# Substitutions in a minibinder against firefly protein sleepless

The target was protein sleepless from Lampyrinae, a subfamily of fireflies. Its binding site combined strands, loops and helices, with hydrophobic and charged side chains lying close together.

Target sequence: MNLKFTFSLLMLLFSLHSAHSIKCWDCRSDFDPKCGHPFDNSTFPITDCNFIDTFQGKSKGCRIMKKKENDIWIYNRSCAPPEEPQFDSERALCSNSNVECHTCYKNGCNSF

Starting binder, 64 residues: NEEREIIRRRLRILRIILEILERIMERIEKAMEKGERFEEIYQIYHIIKNKVASQMFILEIMLQ

Predicted structure:
Amino acid sequence: MNLKFTFSLLMLLFSLHSAHSIKCWDCRSDFDPKCGHPFDNSTFPITDCNFIDTFQGKSKGCRIMKKKENDIWIYNRSCAPPEEPQFDSERALCSNSNVECHTCYKNGCNSF
Amino acid sequence: NEEREIIRRRLRILRIILEILERIMERIEKAMEKGERFEEIYQIYHIIKNKVASQMFILEIMLQ
């Protein structure tokens, strides 16, 4: 068996698997003000949503959330969760009057 | 209730993990100031820290 052929096949299979992942910005504005509005991505690496396996499954999108605490809006940009929430309260996240949510489905789209 | 207590416990654990990640990243930053080559590992820890912070954000909203 040719070791070069075996390594090339493994690398090809790995590349095909990785081509299906979505990439999103991942940050919080209370940790870094550049994450807020307007978004300044100059200091953030874009994150592959499959980089660390999650127990909830594969992300299909990106998300922006903002929450109001003490009259201040705090932004979170992240991979969108899978459609099957773990808790009943997760289904109500975006129904909270102190929370606004937006989901989008292209690489790096959670930049607005 | 039971759901809220599970969420609070997870949030406490994530806070501890975040503090550990911050200390690790500070040590790596000091090493890089001395000219040591740790940029790749620093970026990996930065990504992990950001994912921990995003999970904490979700749990904080669930407790509102």
């Amino acid at each position: 068996m040719n070791l070069k052929f075996t390594f090339s096949l493994l690398m090809l299979l790995f590349s095909l698997h990785s081509a299906h992942s979505i990439k999103c910005w991942d940050c919080r504005s209370d940790f870094d003000p550049k994450c807020g509005h307007p978004f300044d991505n100059s200091t953030f690496p874009i994150t592959d949503c499959n980089f660390i396996d999650t127990f909830q499954g594969k992300s299909k999108g990106c998300r922006i959330m903002k929450k109001k605490e003490n009259d201040i809006w705090i932004y979170n940009r992240s991979c969108a969760p899978p459609e099957e929430p773990q808790f009943d309260s997760e289904r109500a996240l975006c129904s909270n009057s102190n929370v606004e949510c937006h989901t989008c489905y292209k690489n790096g789209c959670n930049s607005f | 209730n039971e759901e809220r207590e599970i969420i609070r416990r997870r949030l406490r654990i994530l806070r501890i993990i975040l503090e550990i990640l911050e200390r690790i990243m500070e040590r790596i930053e000091k090493a890089m100031e001395k000219g040591e080559r740790f940029e790749e590992i620093y970026q990996i820890y930065h990504i992990i820290k950001n994912k921990v912070a995003s999970q904490m954000f979700i749990l904080e909203i669930m407790l509102q």

The binder had two helices and met the target mainly through helix 2. All structures and binding outcomes were computed predictions, with no experimental affinity measurements behind them. Each step introduced substitutions into the template, meaning the best binder design up to that point.

## Step 1: p.His46Phe/p.Gln55Lys/p.Ile58Val

On helix 2, His46 grazed target Thr43 and Pro45, Gln55 had no stable contact, and Ile58 lay against target Met65 and Leu93. The variant's affinity was estimated to be higher than that of the starting design, and it became the template.

Phe46 rested on target Phe44 and Pro45, Val58 kept target Leu93, and Lys55 remained free. Binder Ile47 also gained target Thr47. Better hydrophobic coverage of that target loop may have helped, although no substitution was isolated.

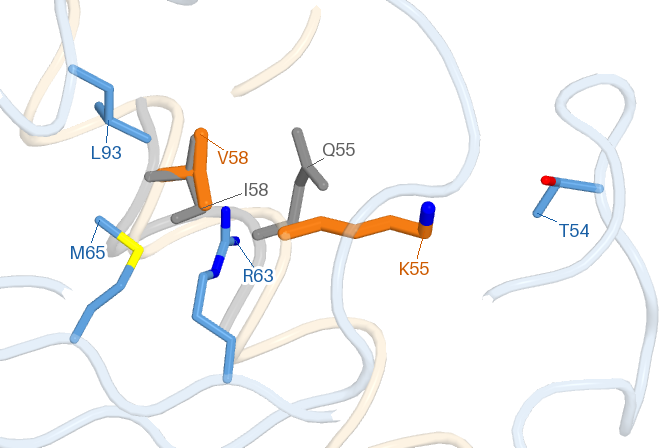
Binder p.Ile58Val/p.Gln55Lys, with old side chains gray, new ones orange, and target Thr54, Arg63, Met65 and Leu93 blue. Dashes in these pictures mark polar contacts in a single prediction; the description keeps to bonds found in a majority of the models.

## Step 2: p.Ile6Met/p.Phe46Met/p.Ile48Lys

In the new template, Ile6 on helix 1 had no stable contact, Phe46 touched target Phe44 and Pro45, and Ile48 touched target Ile52. With these substitutions, the template was predicted to be roughly matched as a binder, and it was retained.

Met46 kept only target Pro45, Lys48 still met target Ile52, and Met6 stayed free. Lysine's aliphatic stem probably stood in for isoleucine.

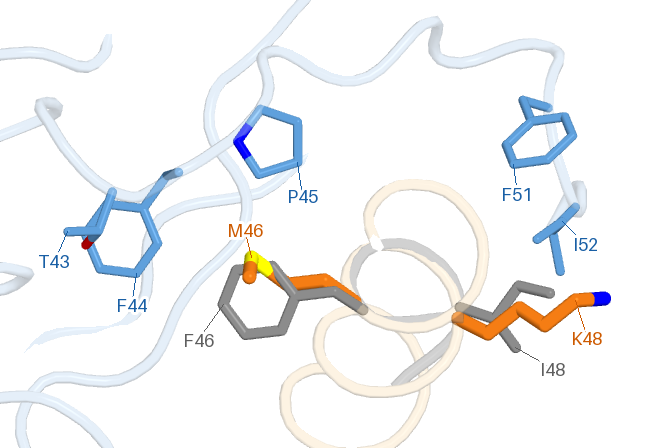
Binder p.Phe46Met/p.Ile48Lys with target Phe44, Pro45, Phe51 and Ile52.

## Step 3: p.Phe38Tyr/p.Glu40Asp/p.Phe57Leu

Loop residue Phe38 and nearby Glu40 lacked stable contacts, whereas Phe57 on helix 2 sat among target Arg28, Met65, Lys67, Ile74, Tyr75 and Asn76. The variant was expected to fall short of the template in binding.

Leu57 reached only target Arg28, Met65 and Asn76. Binder Glu60 lost its salt bridge to target Lys67, and binder Ile61 lost target Val99. Leucine plausibly underfilled the ring's space, though the other substitutions may have contributed.

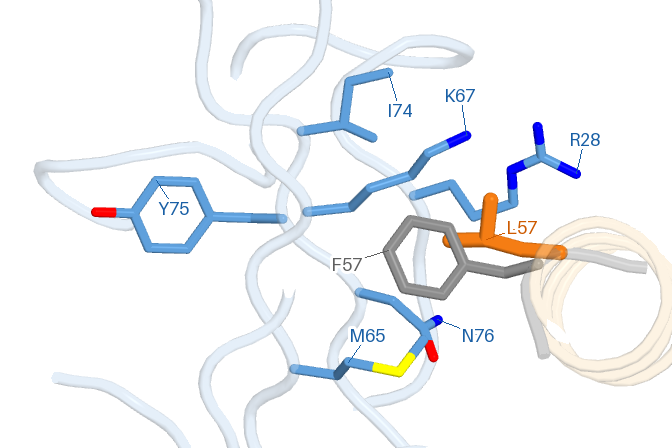
Binder p.Phe57Leu with target Arg28, Met65, Lys67, Ile74 and Asn76.

## Step 4: p.Ile41Met

Ile41, early in helix 2, had no lasting contact. The variant's affinity was estimated to be close to the template's, and it was not adopted. Met41 reached target Phe7, outside the main site, but this peripheral contact apparently added little.

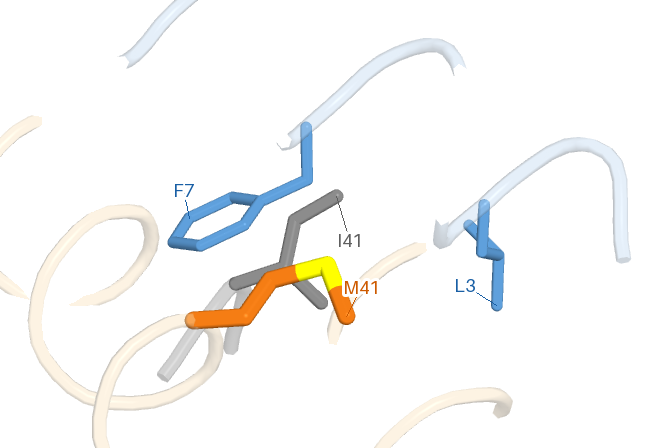
Binder p.Ile41Met with target Leu3 and Phe7.

## Step 5: p.Ile47His/p.Lys51Trp/p.Met62Phe

Along helix 2, Ile47 touched target Pro45, Thr47 and Phe51, Lys51 formed a salt bridge with target Asp26, and Met62 met target Leu93. The template was predicted to remain the better binder.

His47 hydrogen-bonded to target Thr47 but lost its other partners. Trp51 lay on target Ile52 and Phe55, and Phe62 on target Ser89 and Leu93. Among neighbouring shifts, binder Phe46 lost target Phe44. Added bulk and polarity may have disturbed the packing, but no single cause could be assigned.

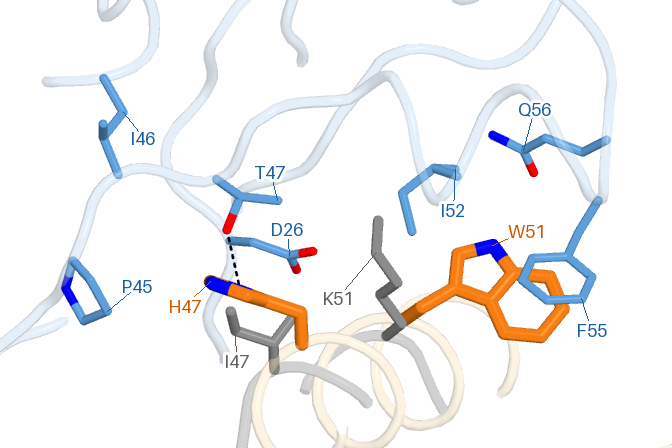
Binder p.Lys51Trp/p.Ile47His with target Asp26, Pro45, Thr47, Ile52 and Phe55.

## Step 6: p.Asn50Asp/p.Lys51Met/p.Phe57Trp

Asn50 hydrogen-bonded to the backbone of target Asp26, Lys51 paired with its carboxylate, and Phe57 filled the pocket around target Met65 and Ile74. The variant was expected to fall far short of the template in binding.

No reliable bound arrangement emerged. Asp50 may have repelled target Asp26, or tryptophan may have been too large for the pocket.

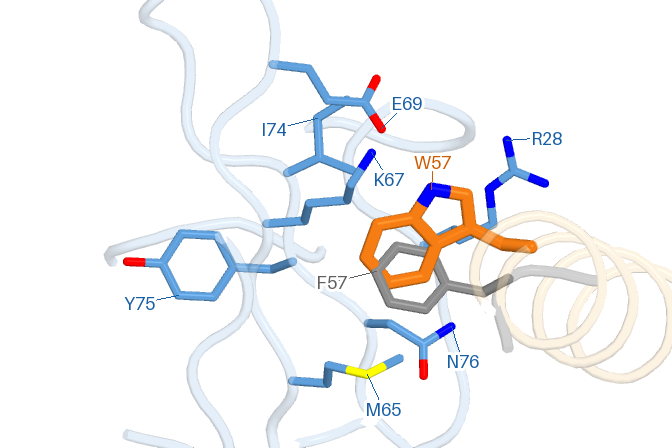
Binder p.Phe57Trp with target Arg28, Met65, Lys67, Glu69 and Ile74.

## Step 7: p.Leu18Val/p.Phe46Tyr/p.Ala53Glu

Leu18 on helix 1 touched target Phe31, and Phe46 touched target Phe44 and Pro45. Ala53 lay against target Phe31 and Arg28, hydrogen-bonding to the latter through its own backbone. Estimated affinity was close to that of the template, which was kept.

Tyr46 preserved the ring contacts, and Glu53 kept the backbone bond and target Phe31, perhaps explaining the tolerance. Val18 lost its contact, as did binder Val58 with target Leu93.

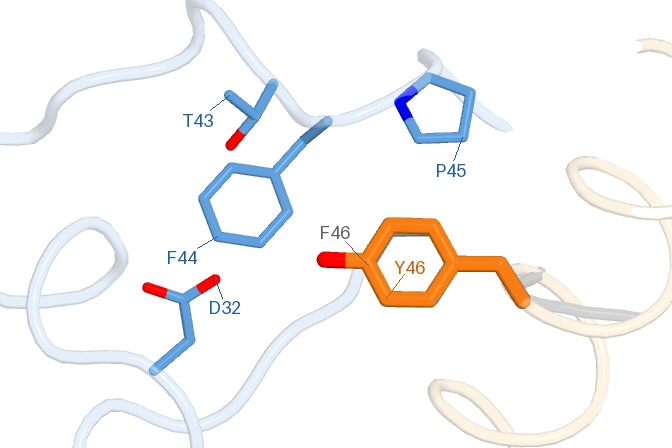
Binder p.Phe46Tyr with target Asp32, Thr43, Phe44 and Pro45.

## Step 8: p.Phe57Ser

Phe57 spanned target Arg28 and strand residues including Met65, Lys67 and Ile74. After this substitution, the template was predicted to be by far the better binder.

The variant could not be placed with confidence. This lone change showed how heavily predicted binding depended on position 57, probably because small, polar serine could not replace the ring's nonpolar surface.

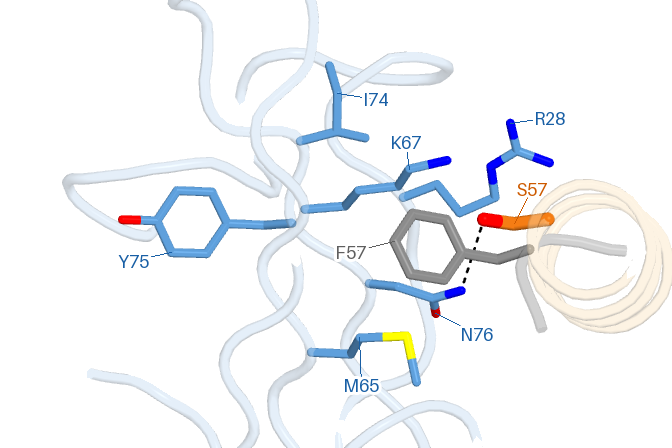
Binder p.Phe57Ser with target Arg28, Met65, Lys67 and Ile74.

## Step 9: p.Ile6Met

Ile6 had touched target Phe87 in the starting design but had no stable partner in the template. The variant was expected to roughly equal the template in binding and was not adopted. Met6 likewise stayed unengaged, consistent with a position outside the interface core.

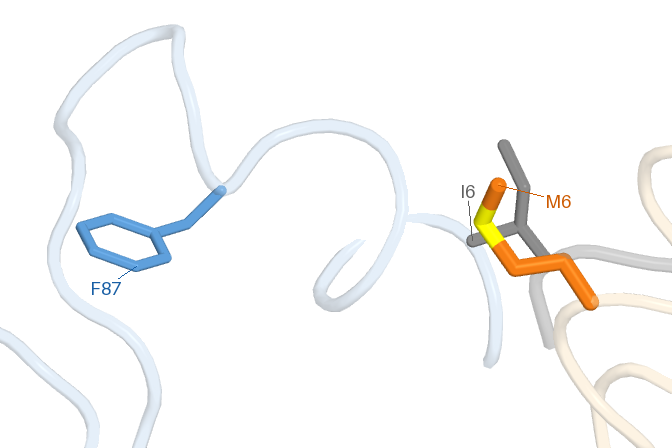
Binder p.Ile6Met with target Phe87.

## Step 10: p.Glu40Met

Glu40, near the start of helix 2, made no persistent contact. The variant's affinity was estimated to be near that of the template, which stood. Met40 found no partner either, suggesting that charge here mattered little.

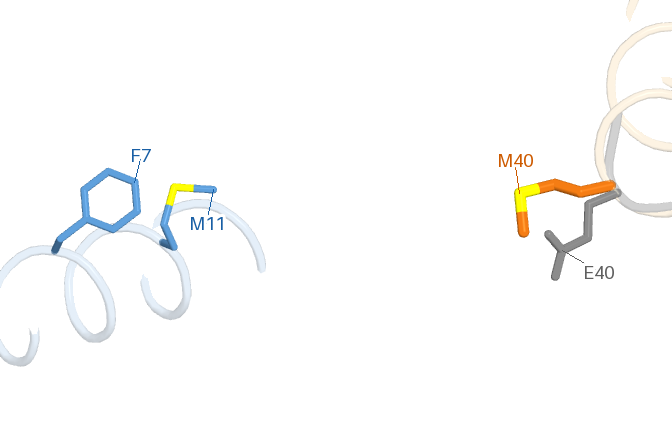
Binder p.Glu40Met with target Phe7 and Met11.

## Step 11: p.Ile47Arg

Ile47 rested on target Pro45, Thr47 and Phe51. With arginine there, the template was predicted to be about matched as a binder, and it was retained.

Arg47 kept target Pro45 and Phe51, presumably through its methylene groups. Binder Ile48 also gained target Phe51, possibly offsetting lost packing.

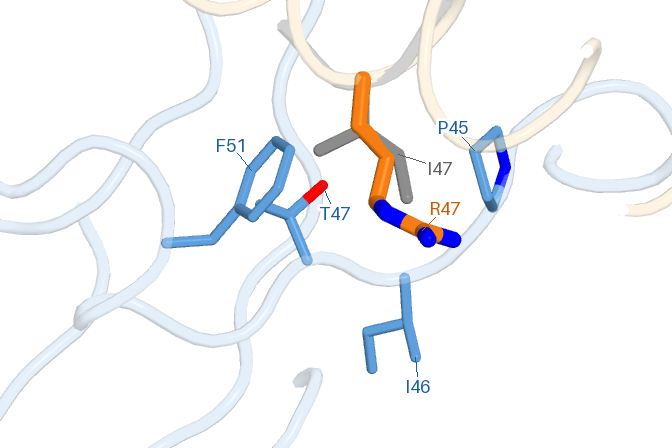
Binder p.Ile47Arg with target Pro45, Ile46, Thr47 and Phe51.

## Step 12: p.Met62Ala

Met62, late in helix 2, lay against target Leu93. The variant was expected to bind about as well as the template and was not carried forward.

Ala62 only brushed target Ser89, Glu90 and Leu93. Elsewhere, binder Val58 lost target Leu93 while binder Leu59 gained target Phe87, so small rearrangements may have compensated.

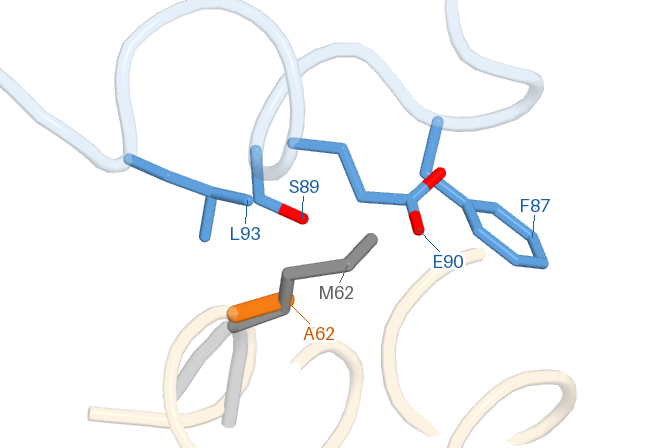
Binder p.Met62Ala with target Phe87, Ser89, Glu90 and Leu93.

## Step 13: p.Ser54Leu/p.Phe57Met/p.Gln64His

Ser54 hydrogen-bonded to target Asp26 and Asn76, Phe57 occupied the adjoining pocket, and terminal Gln64 grazed target Asn96. The variant's affinity was estimated to be far lower than the template's.

No dependable complex was obtained. Leucine could not supply serine's hydroxyl bonds and methionine lacked a flat ring, and either change might have been responsible.

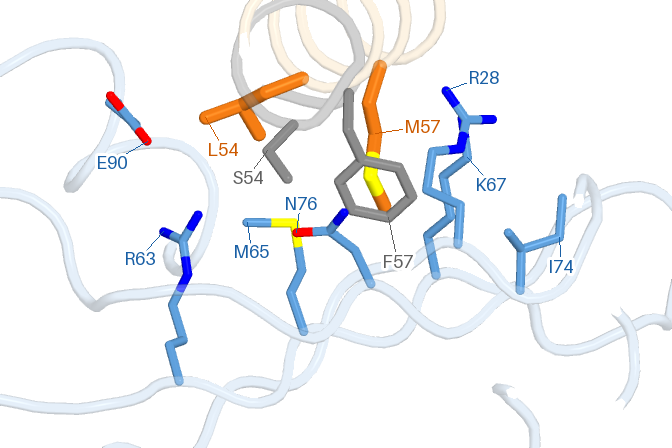
Binder p.Phe57Met/p.Ser54Leu with target Arg28, Met65, Ile74 and Asn76.

## Step 14: p.Glu3Lys/p.Lys49Ile/p.Glu60Ile

Glu3 on helix 1 had no stable contact. On helix 2, Lys49 brushed target Phe31, and Glu60 formed salt bridges with target Arg28 and Lys67. The template was predicted to remain much the better binder.

The variant's placement was uncertain. Removing the carboxylate beside these basic target residues was the likeliest cause, although it was not tested alone.

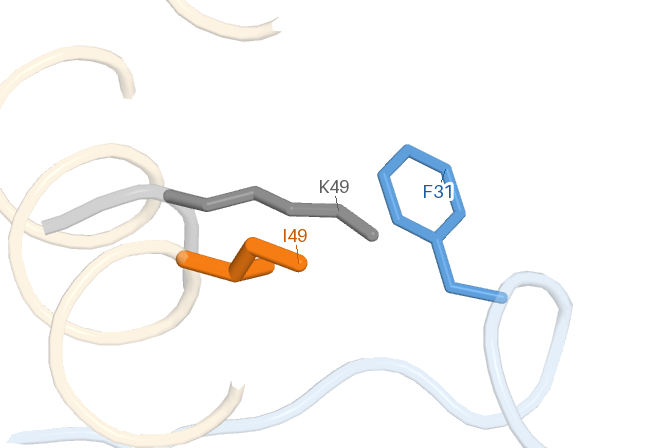
Binder p.Lys49Ile with target Phe31, the variant overlaid on the template's pose.

## Step 15: p.Leu18Ile/p.Ile48Val/p.Phe57Tyr

Leu18 touched target Phe31, Ile48 touched target Ile52, and Phe57 sat in its pocket on the target strands. The variant was expected to roughly equal the template in binding and did not replace it.

All three positions kept their partners, and Tyr57 added hydrogen bonds to the backbone of target Lys67 and Ile74. The conserved ring probably preserved the fit, while the cost of desolvating the hydroxyl may have cancelled any gain.

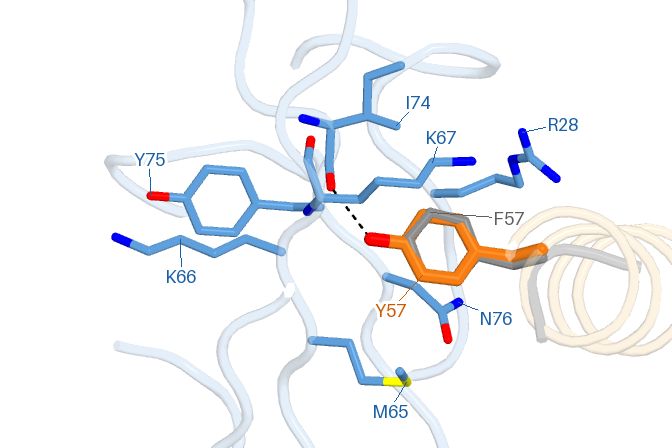
Binder p.Phe57Tyr with target Arg28, Met65, Lys67 and Ile74.

## Step 16: p.Ile6Phe/p.Ile44Arg/p.Phe57Ala

Ile6 was unengaged, Ile44 on helix 2 met target Phe51, and Phe57 lay among target Arg28, Met65 and Ile74. The variant's affinity was estimated to be far below the template's.

Its contacts could not be assigned reliably. Alanine probably left the pocket empty, as inferred for serine, although Arg44 may have added to the loss.

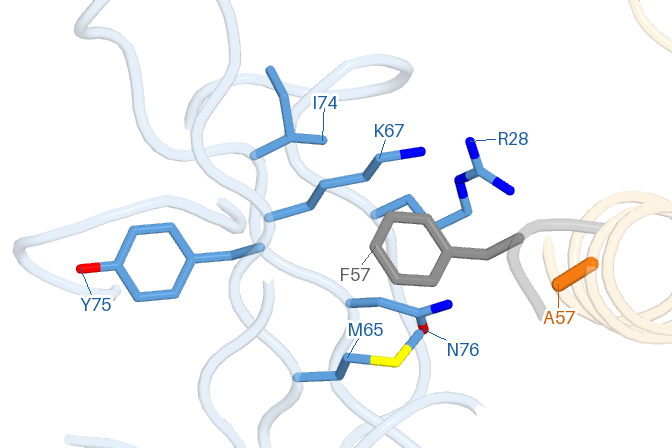
Binder p.Phe57Ala with target Arg28, Met65, Ile74 and Asn76.

## Step 17: p.Glu40Leu/p.Lys55Ser/p.Phe57Gln

Neither Glu40 nor Lys55 had a lasting partner, while Phe57 packed against the target strands. The template was predicted to be the better binder by a wide margin.

No trustworthy binding mode resulted. Flexible, polar glutamine was probably a poor replacement for the ring, though it was not varied separately.

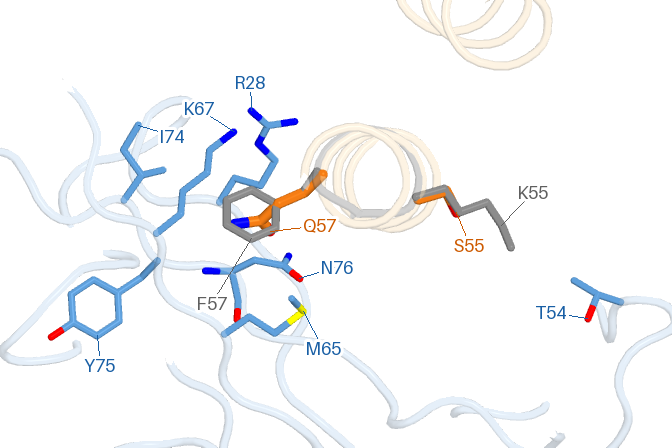
Binder p.Phe57Gln/p.Lys55Ser, overlaid on the template's pose, with target Arg28, Thr54, Met65 and Ile74.

## Step 18: p.Lys51Ala

Lys51, midway along helix 2, formed a salt bridge with target Asp26. Given this substitution, the variant was expected to surpass the template in binding, and it became the new template.

Ala51 packed against target Ile52, and binder Ile48 shifted from that residue to target Phe51. A compact, helix-favoring side chain may have allowed a closer fit, worth more than an ion pair made by flexible lysine.

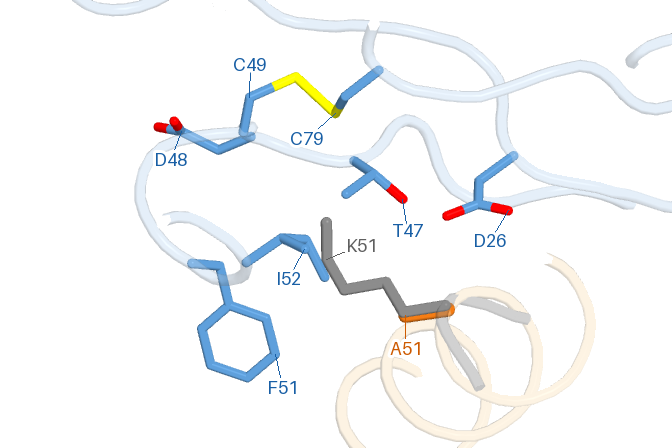
Binder p.Lys51Ala with target Asp26, Thr47, Phe51 and Ile52.

## Step 19: p.Asn50Asp/p.Ala53Ile/p.Glu60Ala

Asn50 hydrogen-bonded to the backbone of target Asp26, Ala53 lay against target Arg28 and Phe31, and Glu60 paired with target Arg28. The variant's affinity was estimated to be far lower than the template's.

The complex was too uncertain to interpret. Repulsion from Asp50, crowding by Ile53 and loss of the salt bridge were all plausible, and could not be separated.

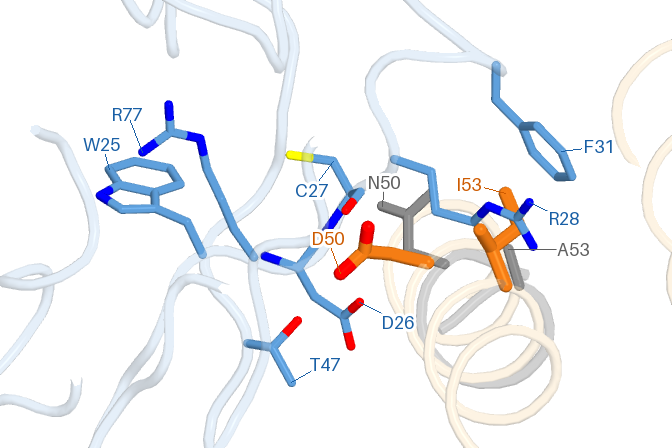
Binder p.Ala53Ile/p.Asn50Asp, overlaid on the template's pose, with target Asp26, Arg28 and Phe31.

## Final design: p.His46Phe/p.Lys51Ala/p.Gln55Lys/p.Ile58Val

The best design carried the substitutions from steps 1 and 18. It was predicted to bind far better than the starting design, with a confidently modelled interface.

Final sequence: NEEREIIRRRLRILRIILEILERIMERIEKAMEKGERFEEIYQIYFIIKNAVASKMFVLEIMLQ

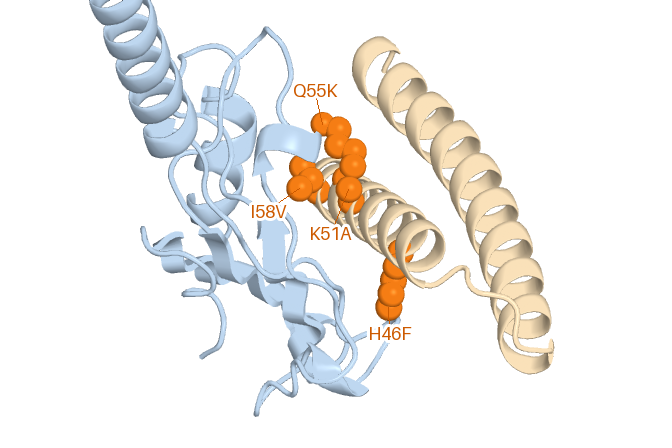
The final complex, with the target pale blue, the binder pale orange, and side chains differing from the start as orange spheres.

## What the predictions favored

The predictions favored a helix presenting phenylalanine or tyrosine at position 57 to target Arg28, Met65, Lys67, Ile74 and Asn76. Serine alone was highly damaging, and every other replacement except tyrosine appeared in a variant with weaker predicted binding.

Polar contacts flanked this anchor: binder Asn50 bonded to target Asp26, binder Ser54 to target Asp26 and Asn76, and binder Glu60 and the Ala53 backbone to target Arg28. The predictions argued against aspartate at 50, leucine at 54 and nonpolar residues at 60, although each was tested only in combination.

At position 51, alanine was favored over a salt-bridging lysine. Nonpolar surface suited binder positions 46 to 48, facing target Pro45 and Phe51, and even the stems of arginine at 47 or lysine at 48 sufficed. Binder Ile61, never varied, covered target Met65, Lys67, Leu93 and Val99. Single substitutions at binder positions 6, 40, 41 and 62 changed little. Overall, the predictions favored keeping the aromatic anchor and its polar neighbours intact while refining the packing beside them.